Q: A loop of the target carries a methionine that several binder residues gather around. What is the rest of this site like? The target is a DUF4252 domain-containing protein from the Chryseobacterium group, and the binder is a nanobody.

Target: MKKLISTLFLMSCSFVFAQEIFPPIVPPKITYRNLNSKKEALVEKKIFPMGDFKDLNFQKIILKNLSDNSSVAVFAIMTQFETFDNISKRTITFEKDELAKLIQSLQTMEQNSSTNPEQSTKFKYTTKDGIEIGSVYNSSQKLWENYINMSSVISMSIITFNTKELKELVQLLKKAEKSL

Starting nanobody: QVQLVESGGGLVQAGGSLRLSCAASGRTDSLNIMGWFRQAPGKEREIVGAISTRVGFTYYADSVRGRVTISRDYAQNTVYLQMNSLKPEDTAVYYCAASLSSSMSRVLRLSAYDYWGQGTQVTVSS

Backbone model:
Amino acid sequence: MKKLISTLFLMSCSFVFAQEIFPPIVPPKITYRNLNSKKEALVEKKIFPMGDFKDLNFQKIILKNLSDNSSVAVFAIMTQFETFDNISKRTITFEKDELAKLIQSLQTMEQNSSTNPEQSTKFKYTTKDGIEIGSVYNSSQKLWENYINMSSVISMSIITFNTKELKELVQLLKKAEKSL
Amino acid sequence: QVQLVESGGGLVQAGGSLRLSCAASGRTDSLNIMGWFRQAPGKEREIVGAISTRVGFTYYADSVRGRVTISRDYAQNTVYLQMNSLKPEDTAVYYCAASLSSSMSRVLRLSAYDYWGQGTQVTVSS
């Protein structure tokens, strides 16, 4: 009786000290690229116009995998430019977090647009897909000018705009972000 | 109204260099793009290059890439075309052009340019 009780007590203490710690399991993020390239899946693509800014056409795109009901919403910018023989199109997509980073960078540029630095000054933000957005201050002209370069290899993909237009762009992008 | 006046054309030996100038006058604060074009005898007018005037991005045609540079003098409202390693094929009338457009997406189109200079002759002898 006394030995049996002691054996059960030791087994109970062993269970108390045998805790396992498992790392947290984080599910894979659903991305536009992953959903859009998925093979052997029926994918629904809905495109919603989100306005225009200069030569840039803004869209919201919702992809849905009809097999498992997974979905993603992204913002997209489409532009066209002429080469010698052709009109080329480029469409770039932004996940919500990418669009938020872009908006934050543009807001910083907007806040600085009321300043007059003594030196010529440049801001530059490059997106994951290689879109360059920036602001240039020429100290001799005392003027800010903004730009979007949709392609790092084709300088014809550049659109310039002033401080008032930068404010309009930020408002348009904020509206698009809310819809995602 | 804007006026554009080219200068600096002339006769030069093959392998030589030449600097063209384009002086803009009038209401120049609305000009966003300045371009250089050329027209050889019996050919259509073609782009040489362009510059976004306030931000300084440039485009160059493939036939001149690496041999030309476009720059701007803000104080004089002047755009320059520096041409090096000149070839007889570069012989043409060179035109300065300016656009009110804020987009470089159409810089190859003649119709994208609102103002044109009279042109300056460049002759490259062999």
């Amino acid at each position: 009786m006394k030995k049996l009780i002691s054996t059960l007590f030791l087994m109970s203490c062993s269970f108390v000290f045998a805790q396992e710690i498992f790392p947290p399991i984080v599910p894979p993020k659903i991305t536009y690229r992953n959903l859009n390239s998925k093979k052997e899946a029926l994918v629904e693509k809905k495109i919603f116009p989100m306005g225009d800014f200069k030569d840039l056409n803004f869209q919201k795109i919702i992809l849905k995998n009809l097999s498992d009901n997974s979905s993603v919403a992204v913002f997209a910018i489409m532009t066209q430019f002429e080469t010698f023989d052709n009109i080329s199109k480029r469409t770039i997509t932004f996940e919500k977090d990418e669009l938020a980073k872009l908006i934050q960078s543009l807001q910083t540029m907007e806040q600085n647009s009321s300043t007059n630095p003594e030196q010529s000054t440049k801001f530059k933000y490059t997106t994951k897909d290689g879109i360059e957005i920036g602001s240039v201050y020429n100290s001799s002209q005392k003027l800010w000018e903004n730009y979007i370069n949709m392609s790092s290899v084709i300088s014809m993909s550049i659109i310039t705009f002033n401080t008032k237009e930068l404010k309009e762009l930020v408002q348009l992008l904020k509206k698009a972000e809310k819809s995602l | 109204q804007v006026q554009l006046v080219e200068s600096g054309g002339g006769l030069v030996q093959a392998g030589g260099s030449l600097r063209l100038s384009c002086a803009a006058s009038g209401r120049t604060d609305s000009l966003n793009i300045m371009g250089w074009f050329r027209q050889a005898p019996g050919k259509e007018r073609e782009i040489v290059g362009a510059i976004s005037t306030r931000v300084g991005f440039t485009y160059y045609a493939d036939s001149v890439r690496g041999r030309v540079t476009i720059s701007r003098d803000y104080a004089q409202n002047t755009v320059y075309l520096q041409m090096n390693s000149l070839k007889p094929e570069d012989t043409a009338v060179y035109y300065c052009a300016a656009s009110l457009s804020s987009s470089m997406s159409r810089v190859l189109r003649l119709s994208a340019y609102d103002y044109w200079g009279q042109g300056t002759q460049v002759t490259v002898s062999s």

A: The structures and binding outcomes here are all computed, not measured. That methionine is Met156, numbering sequentially along each chain without an antibody scheme. The nanobody's CDR3 pairs backbone to backbone with it and with target Glu82, Ile158 and Thr160, while CDR2 rests on the strands around target Tyr147. Each candidate is built on the best design so far, the incumbent.

Q: Is the effect of Y59R with V107L on affinity positive, negative or null?

A: Negative, by prediction. Binder Tyr59 in CDR2 and Val107 in CDR3 both lie against target Met156. The pair may disturb that packing, but the candidate has no reliable pose, and neither mutation can be singled out.

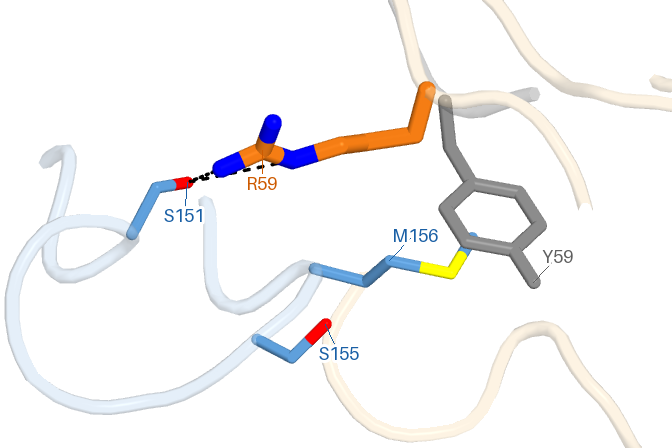
Y59R near target Ser155 and Met156, with the old side chain gray, the new one orange and target residues blue. Throughout, dashed lines are the polar contacts of just the one model drawn; some don't hold up in repeat predictions, and the text doesn't count them.

Q: Is R109E a gain-of-affinity mutation?

A: No, predicted affinity drops sharply. Arg109 in CDR3 forms a salt bridge with target Glu82. No dependable pose emerges with glutamate, which presumably turns attraction into repulsion.

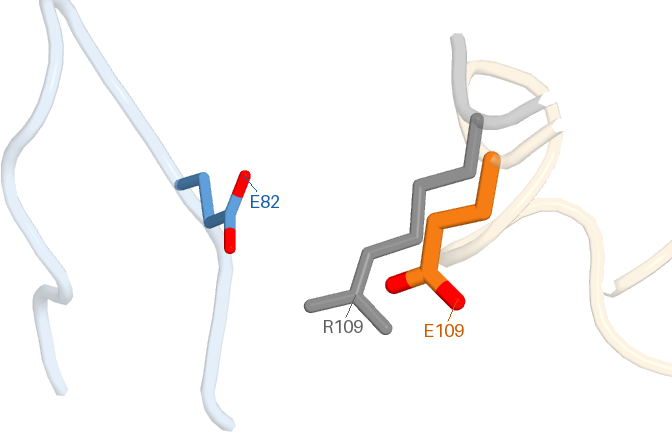
R109E beside target Glu82.

Q: Is the L108I candidate a stronger or weaker binder than the incumbent?

A: Stronger, as modelled, so it becomes the incumbent. In CDR3, isoleucine touches target Thr83, Phe84 and Met156, just as leucine does. Elsewhere, binder Ser102 gains packing against target Thr160, and binder Arg106 against target Glu82, so the different branching may seat the loop better.

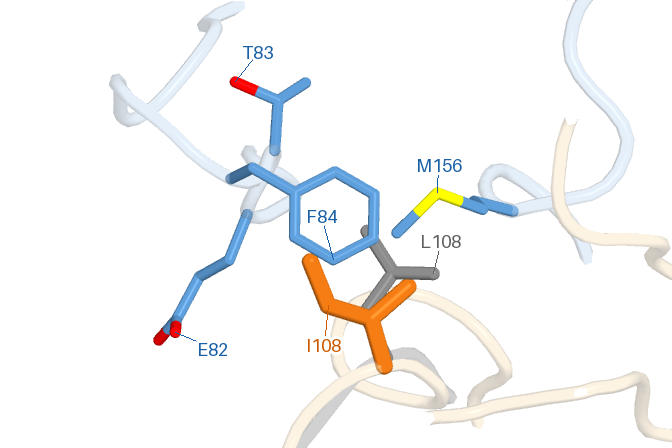
L108I among target Thr83, Phe84 and Met156.

Q: Suppose I108S is present. Does the nanobody become a poorer binder?

A: Yes, a far poorer one is predicted, with no trustworthy pose. Serine is probably too small and polar to replace isoleucine against target Phe84 and Met156.

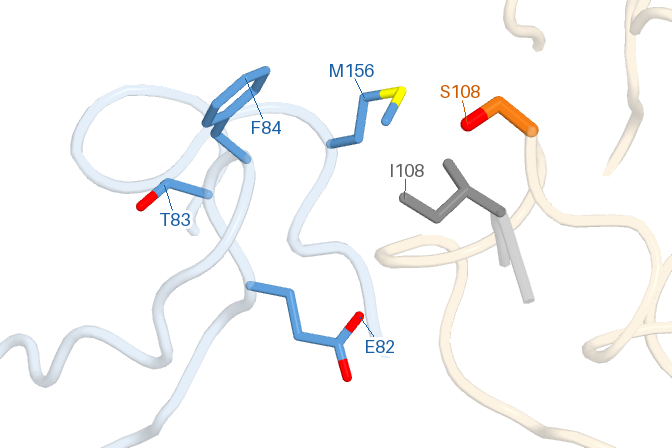
I108S facing target Thr83, Phe84 and Met156.

Q: Which way does F57N move affinity, if at all?

A: Steeply down, in the prediction. Phe57 in CDR2 rests on target Tyr147 and Ile158. The candidate's placement is uncertain, but a small amide is unlikely to cover that hydrophobic patch as a ring does.

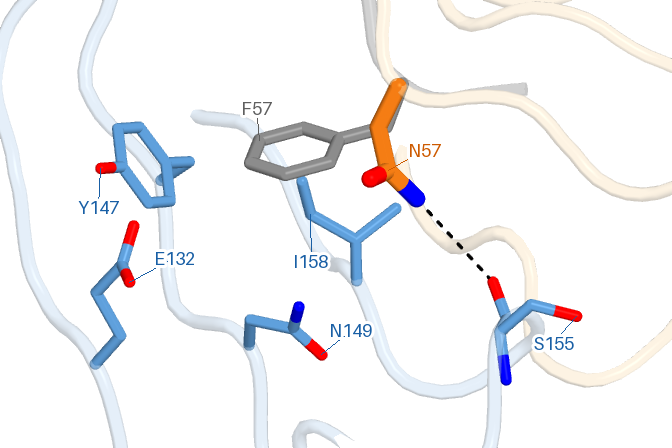
F57N near target Tyr147 and Ile158.

Q: Does S103T improve affinity?

A: No, computed affinity is much lower. Ser103 in CDR3 hydrogen-bonds to target Asp55. Threonine keeps a hydroxyl, so its extra methyl may be hard to accommodate, though there is no reliable pose to show it.

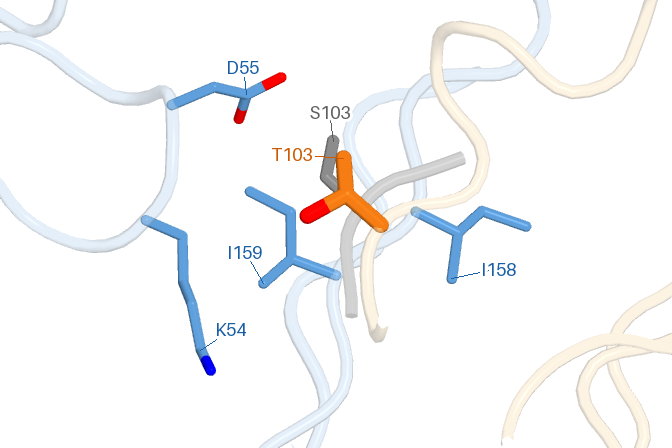
S103T near target Asp55 and Ile159.

Q: Is a candidate with R54Y and F57H stronger or weaker?

A: Much weaker, by prediction, and it cannot be placed with confidence. In the incumbent's CDR2, Arg54 leans on target Glu145, and Phe57 on target Tyr147 and Ile158. Losing a positive charge near the glutamate could hurt, as could a more polar ring at 57.

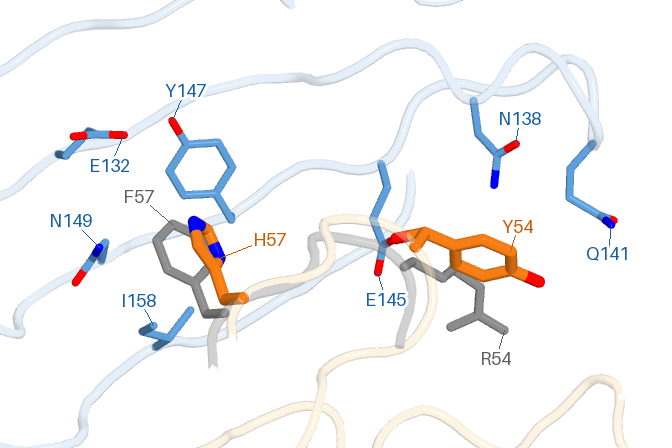
R54Y and F57H with target Glu145, Tyr147 and Ile158.

Q: Suppose T53I and S105T come together. Is binding poorer?

A: No, it is predicted to be better, and both are carried forward. In CDR3, Thr105 keeps serine's hydrogen bond to target Asp55, its backbone pairing and its contact with target Phe81, and also reaches target Gln80. Position 53 in CDR2 has no consistent contact before or after. Binder Arg54 gains a salt bridge to target Glu145, while binder Ser102 loses its packing on target Thr160. The added methyl at 105 plausibly helps, but the credit cannot be divided.

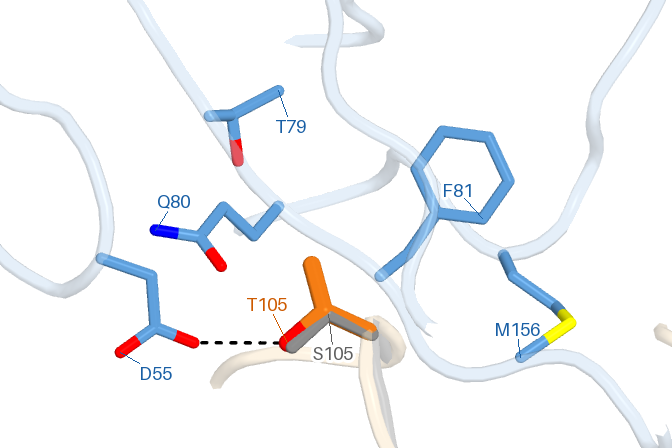
S105T among target Asp55, Gln80 and Phe81.

Q: Is the effect of S52L positive, negative or null?

A: Positive for modelled affinity, making this the incumbent. Ser52 in CDR2 only grazes target Thr160, whereas leucine settles against both Thr160 and Ile158. It likely fills space that serine leaves open, burying nonpolar surface.

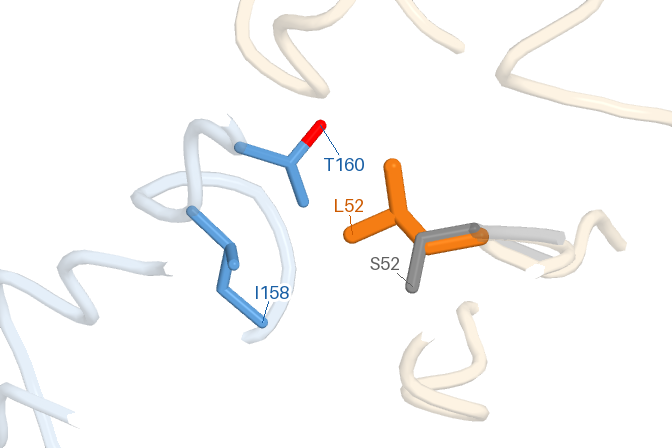
S52L beside target Ile158 and Thr160.

Q: Do S102Y and T105D together gain affinity?

A: No, a large loss is predicted. In CDR3, Ser102 hydrogen-bonds through its side chain to target Lys54 and the Thr160 backbone; tyrosine trades those bonds for packing on target Lys54, Asp55 and Ile159. Binder Asp105 loses threonine's contacts and puts a negative charge near target Asp55, which also loses its bond to binder Ser103. Either mutation could be responsible.

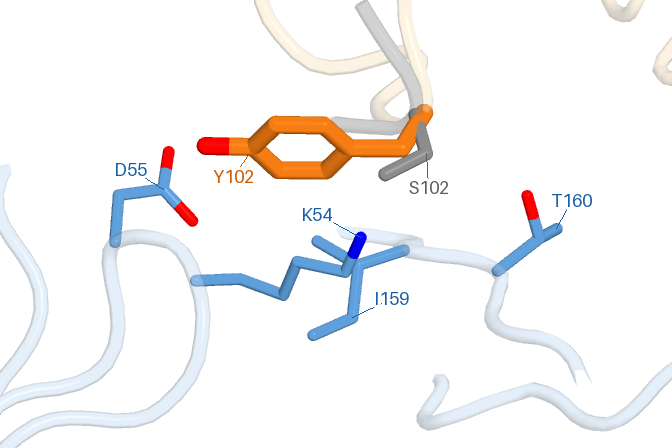
S102Y with target Lys54, Asp55, Ile159 and Thr160.

Q: Is the S102E candidate stronger or weaker than the incumbent?

A: Weaker, as computed. Glutamate makes a salt bridge with target Lys54, but gives up serine's side-chain bond to the backbone of target Thr160 and approaches the like-charged target Glu165. Those costs seem to outweigh the bridge.

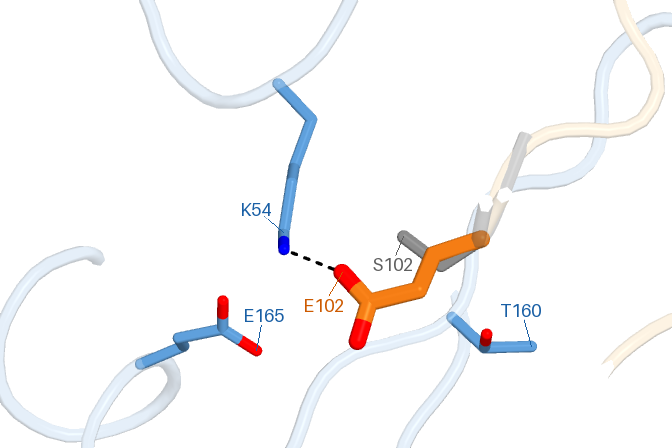
S102E with target Lys54, Thr160 and Glu165.

Q: With V55I and T58I, would the nanobody bind more poorly?

A: Yes, poorer binding is expected. In CDR2, Ile55 meets target Val136, Glu145, Tyr147 and Thr160 as valine does, and either residue at 58 merely brushes target Ser155. The contacts do not explain the decline.

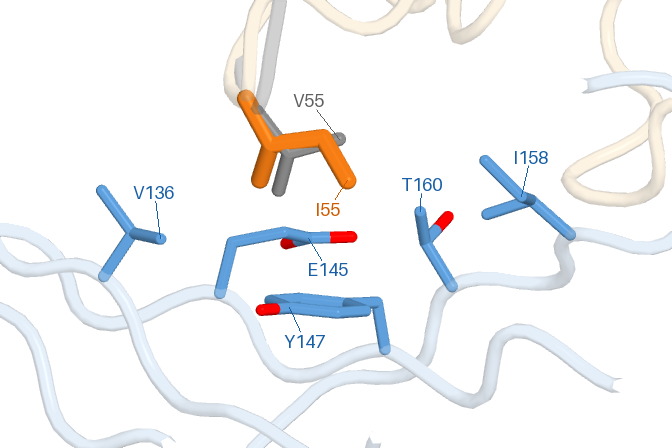
V55I among target Val136, Glu145, Tyr147 and Thr160.

Q: What is the effect of L52F on affinity?

A: Strongly negative, in the prediction. The ring keeps leucine's contact with target Ile158 but exchanges target Thr160 for Met156. Binder Ser102 loses its bond to the backbone of target Thr160, and binder Thr105 its bond to target Asp55, suggesting that the extra bulk displaces CDR3.

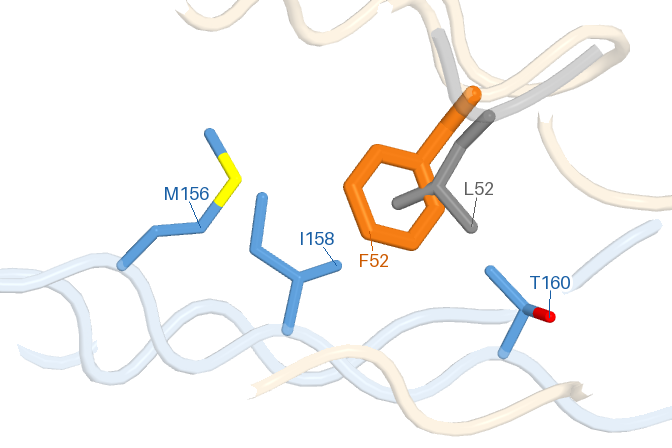
L52F beside target Met156, Ile158 and Thr160.

Q: Does S103N raise affinity?

A: No, modelled affinity falls a long way. Asparagine still bonds to target Asp55 and adds contact with target Ile159. However, binder Thr105 leaves target Gln80, and binder Arg109 loses a bond to the backbone of target Thr83. A larger residue here may shift the loop.

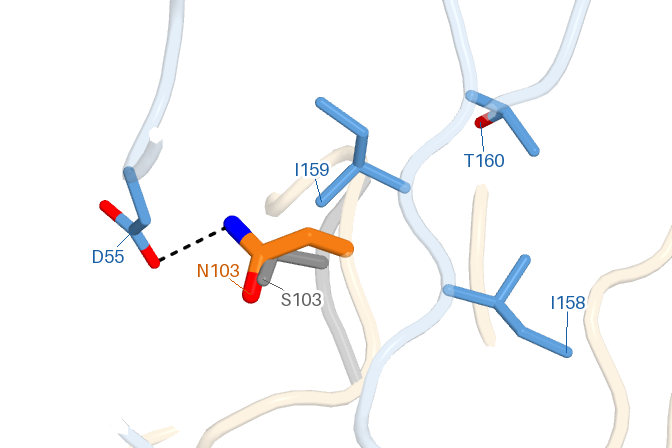
S103N near target Asp55 and Ile159.

Q: Does R54S with S103P make a stronger or weaker binder?

A: A far weaker one is predicted, without a credible pose. The pair removes the side chains that form a salt bridge to target Glu145 and a hydrogen bond to target Asp55. Proline may also distort CDR3, but the effects cannot be separated.

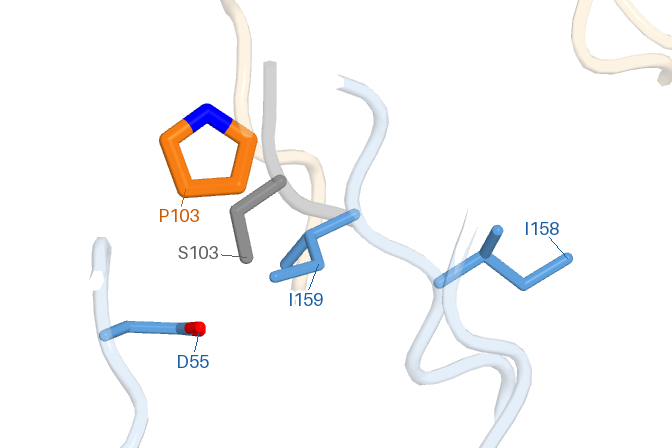
S103P near target Asp55, Ile158 and Ile159.

Q: Suppose F57Y and T105L are present. Does binding suffer?

A: Yes, badly, according to the prediction. Binder Tyr57 keeps the ring's packing and adds hydrogen bonds to target Glu132 and Tyr147. Binder Leu105 retains the backbone pairing, but presses on target Asp55 without threonine's hydrogen bond, and binder Ile108 and Arg109 lose their hold on target Thr83. Covering a carboxylate with hydrocarbon is a plausible cost, though tyrosine may contribute too.

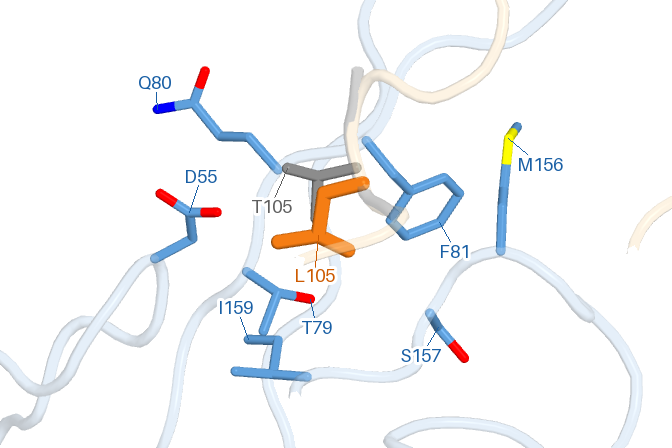
T105L among target Asp55, Phe81, Ser157 and Ile159.

Q: Is S103D positive, negative or null for affinity?

A: Very negative, as computed. Serine's bond to target Asp55 disappears, and aspartate finds no stable partner. Neighbouring binder Ser102 loses hydrogen bonds to target Lys54 and Thr160. Repulsion from Asp55 probably pushes this stretch away.

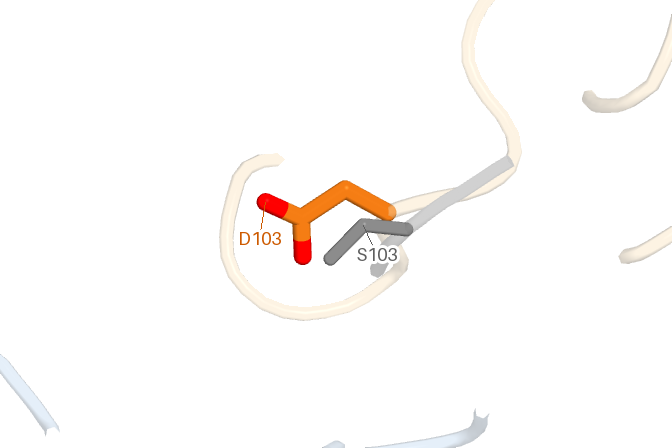
S103D with the old binder laid onto the new pose, and no target residue close enough to be drawn.

Q: Which design is best overall?

A: The incumbent carrying S52L, T53I, S105T and L108I. It is predicted to bind far better than the starting nanobody, with a confidently modelled interface.

Final nanobody: QVQLVESGGGLVQAGGSLRLSCAASGRTDSLNIMGWFRQAPGKEREIVGAILIRVGFTYYADSVRGRVTISRDYAQNTVYLQMNSLKPEDTAVYYCAASLSSSMTRVIRLSAYDYWGQGTQVTVSS

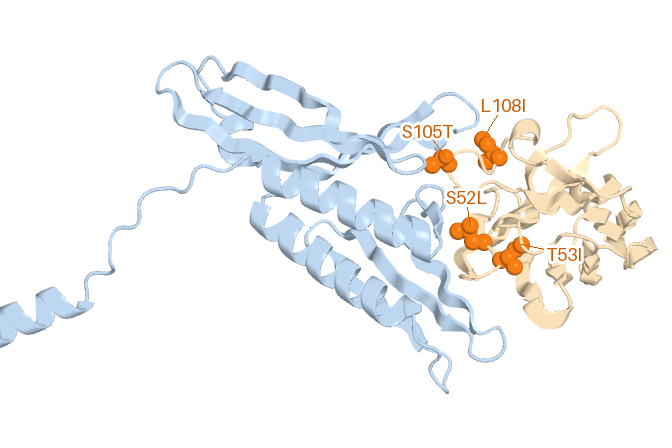
The whole final complex, with the target pale blue, the binder pale orange and side chains that differ from the start as orange spheres.

Q: What does this target want from a binder?

A: The predictions favor a CDR3 that pairs its backbone with the target through positions 102, 104 and 105, and offers small hydroxyl side chains to target Lys54 and Asp55: serine at 102 and 103, and threonine at 105, whose gain comes jointly with Ile53. Further along, they favor isoleucine at 108 against target Thr83 and Phe84, and arginine at 109, which joins binder Arg106 at target Glu82.

In CDR2, they favor hydrophobic cover for target Tyr147, Ile158 and Thr160, supplied by binder Leu52, Val55 and Phe57. The best design also keeps its Arg54 by target Glu145, and its Tyr59 and Val107 on target Met156.

They disfavor acidic residues near target Asp55, Glu82 or Glu165, small polar replacements at binder positions 57 and 108, phenylalanine at 52, and larger residues at 103. New contacts tend not to pay when existing CDR3 hydrogen bonds are lost along the way.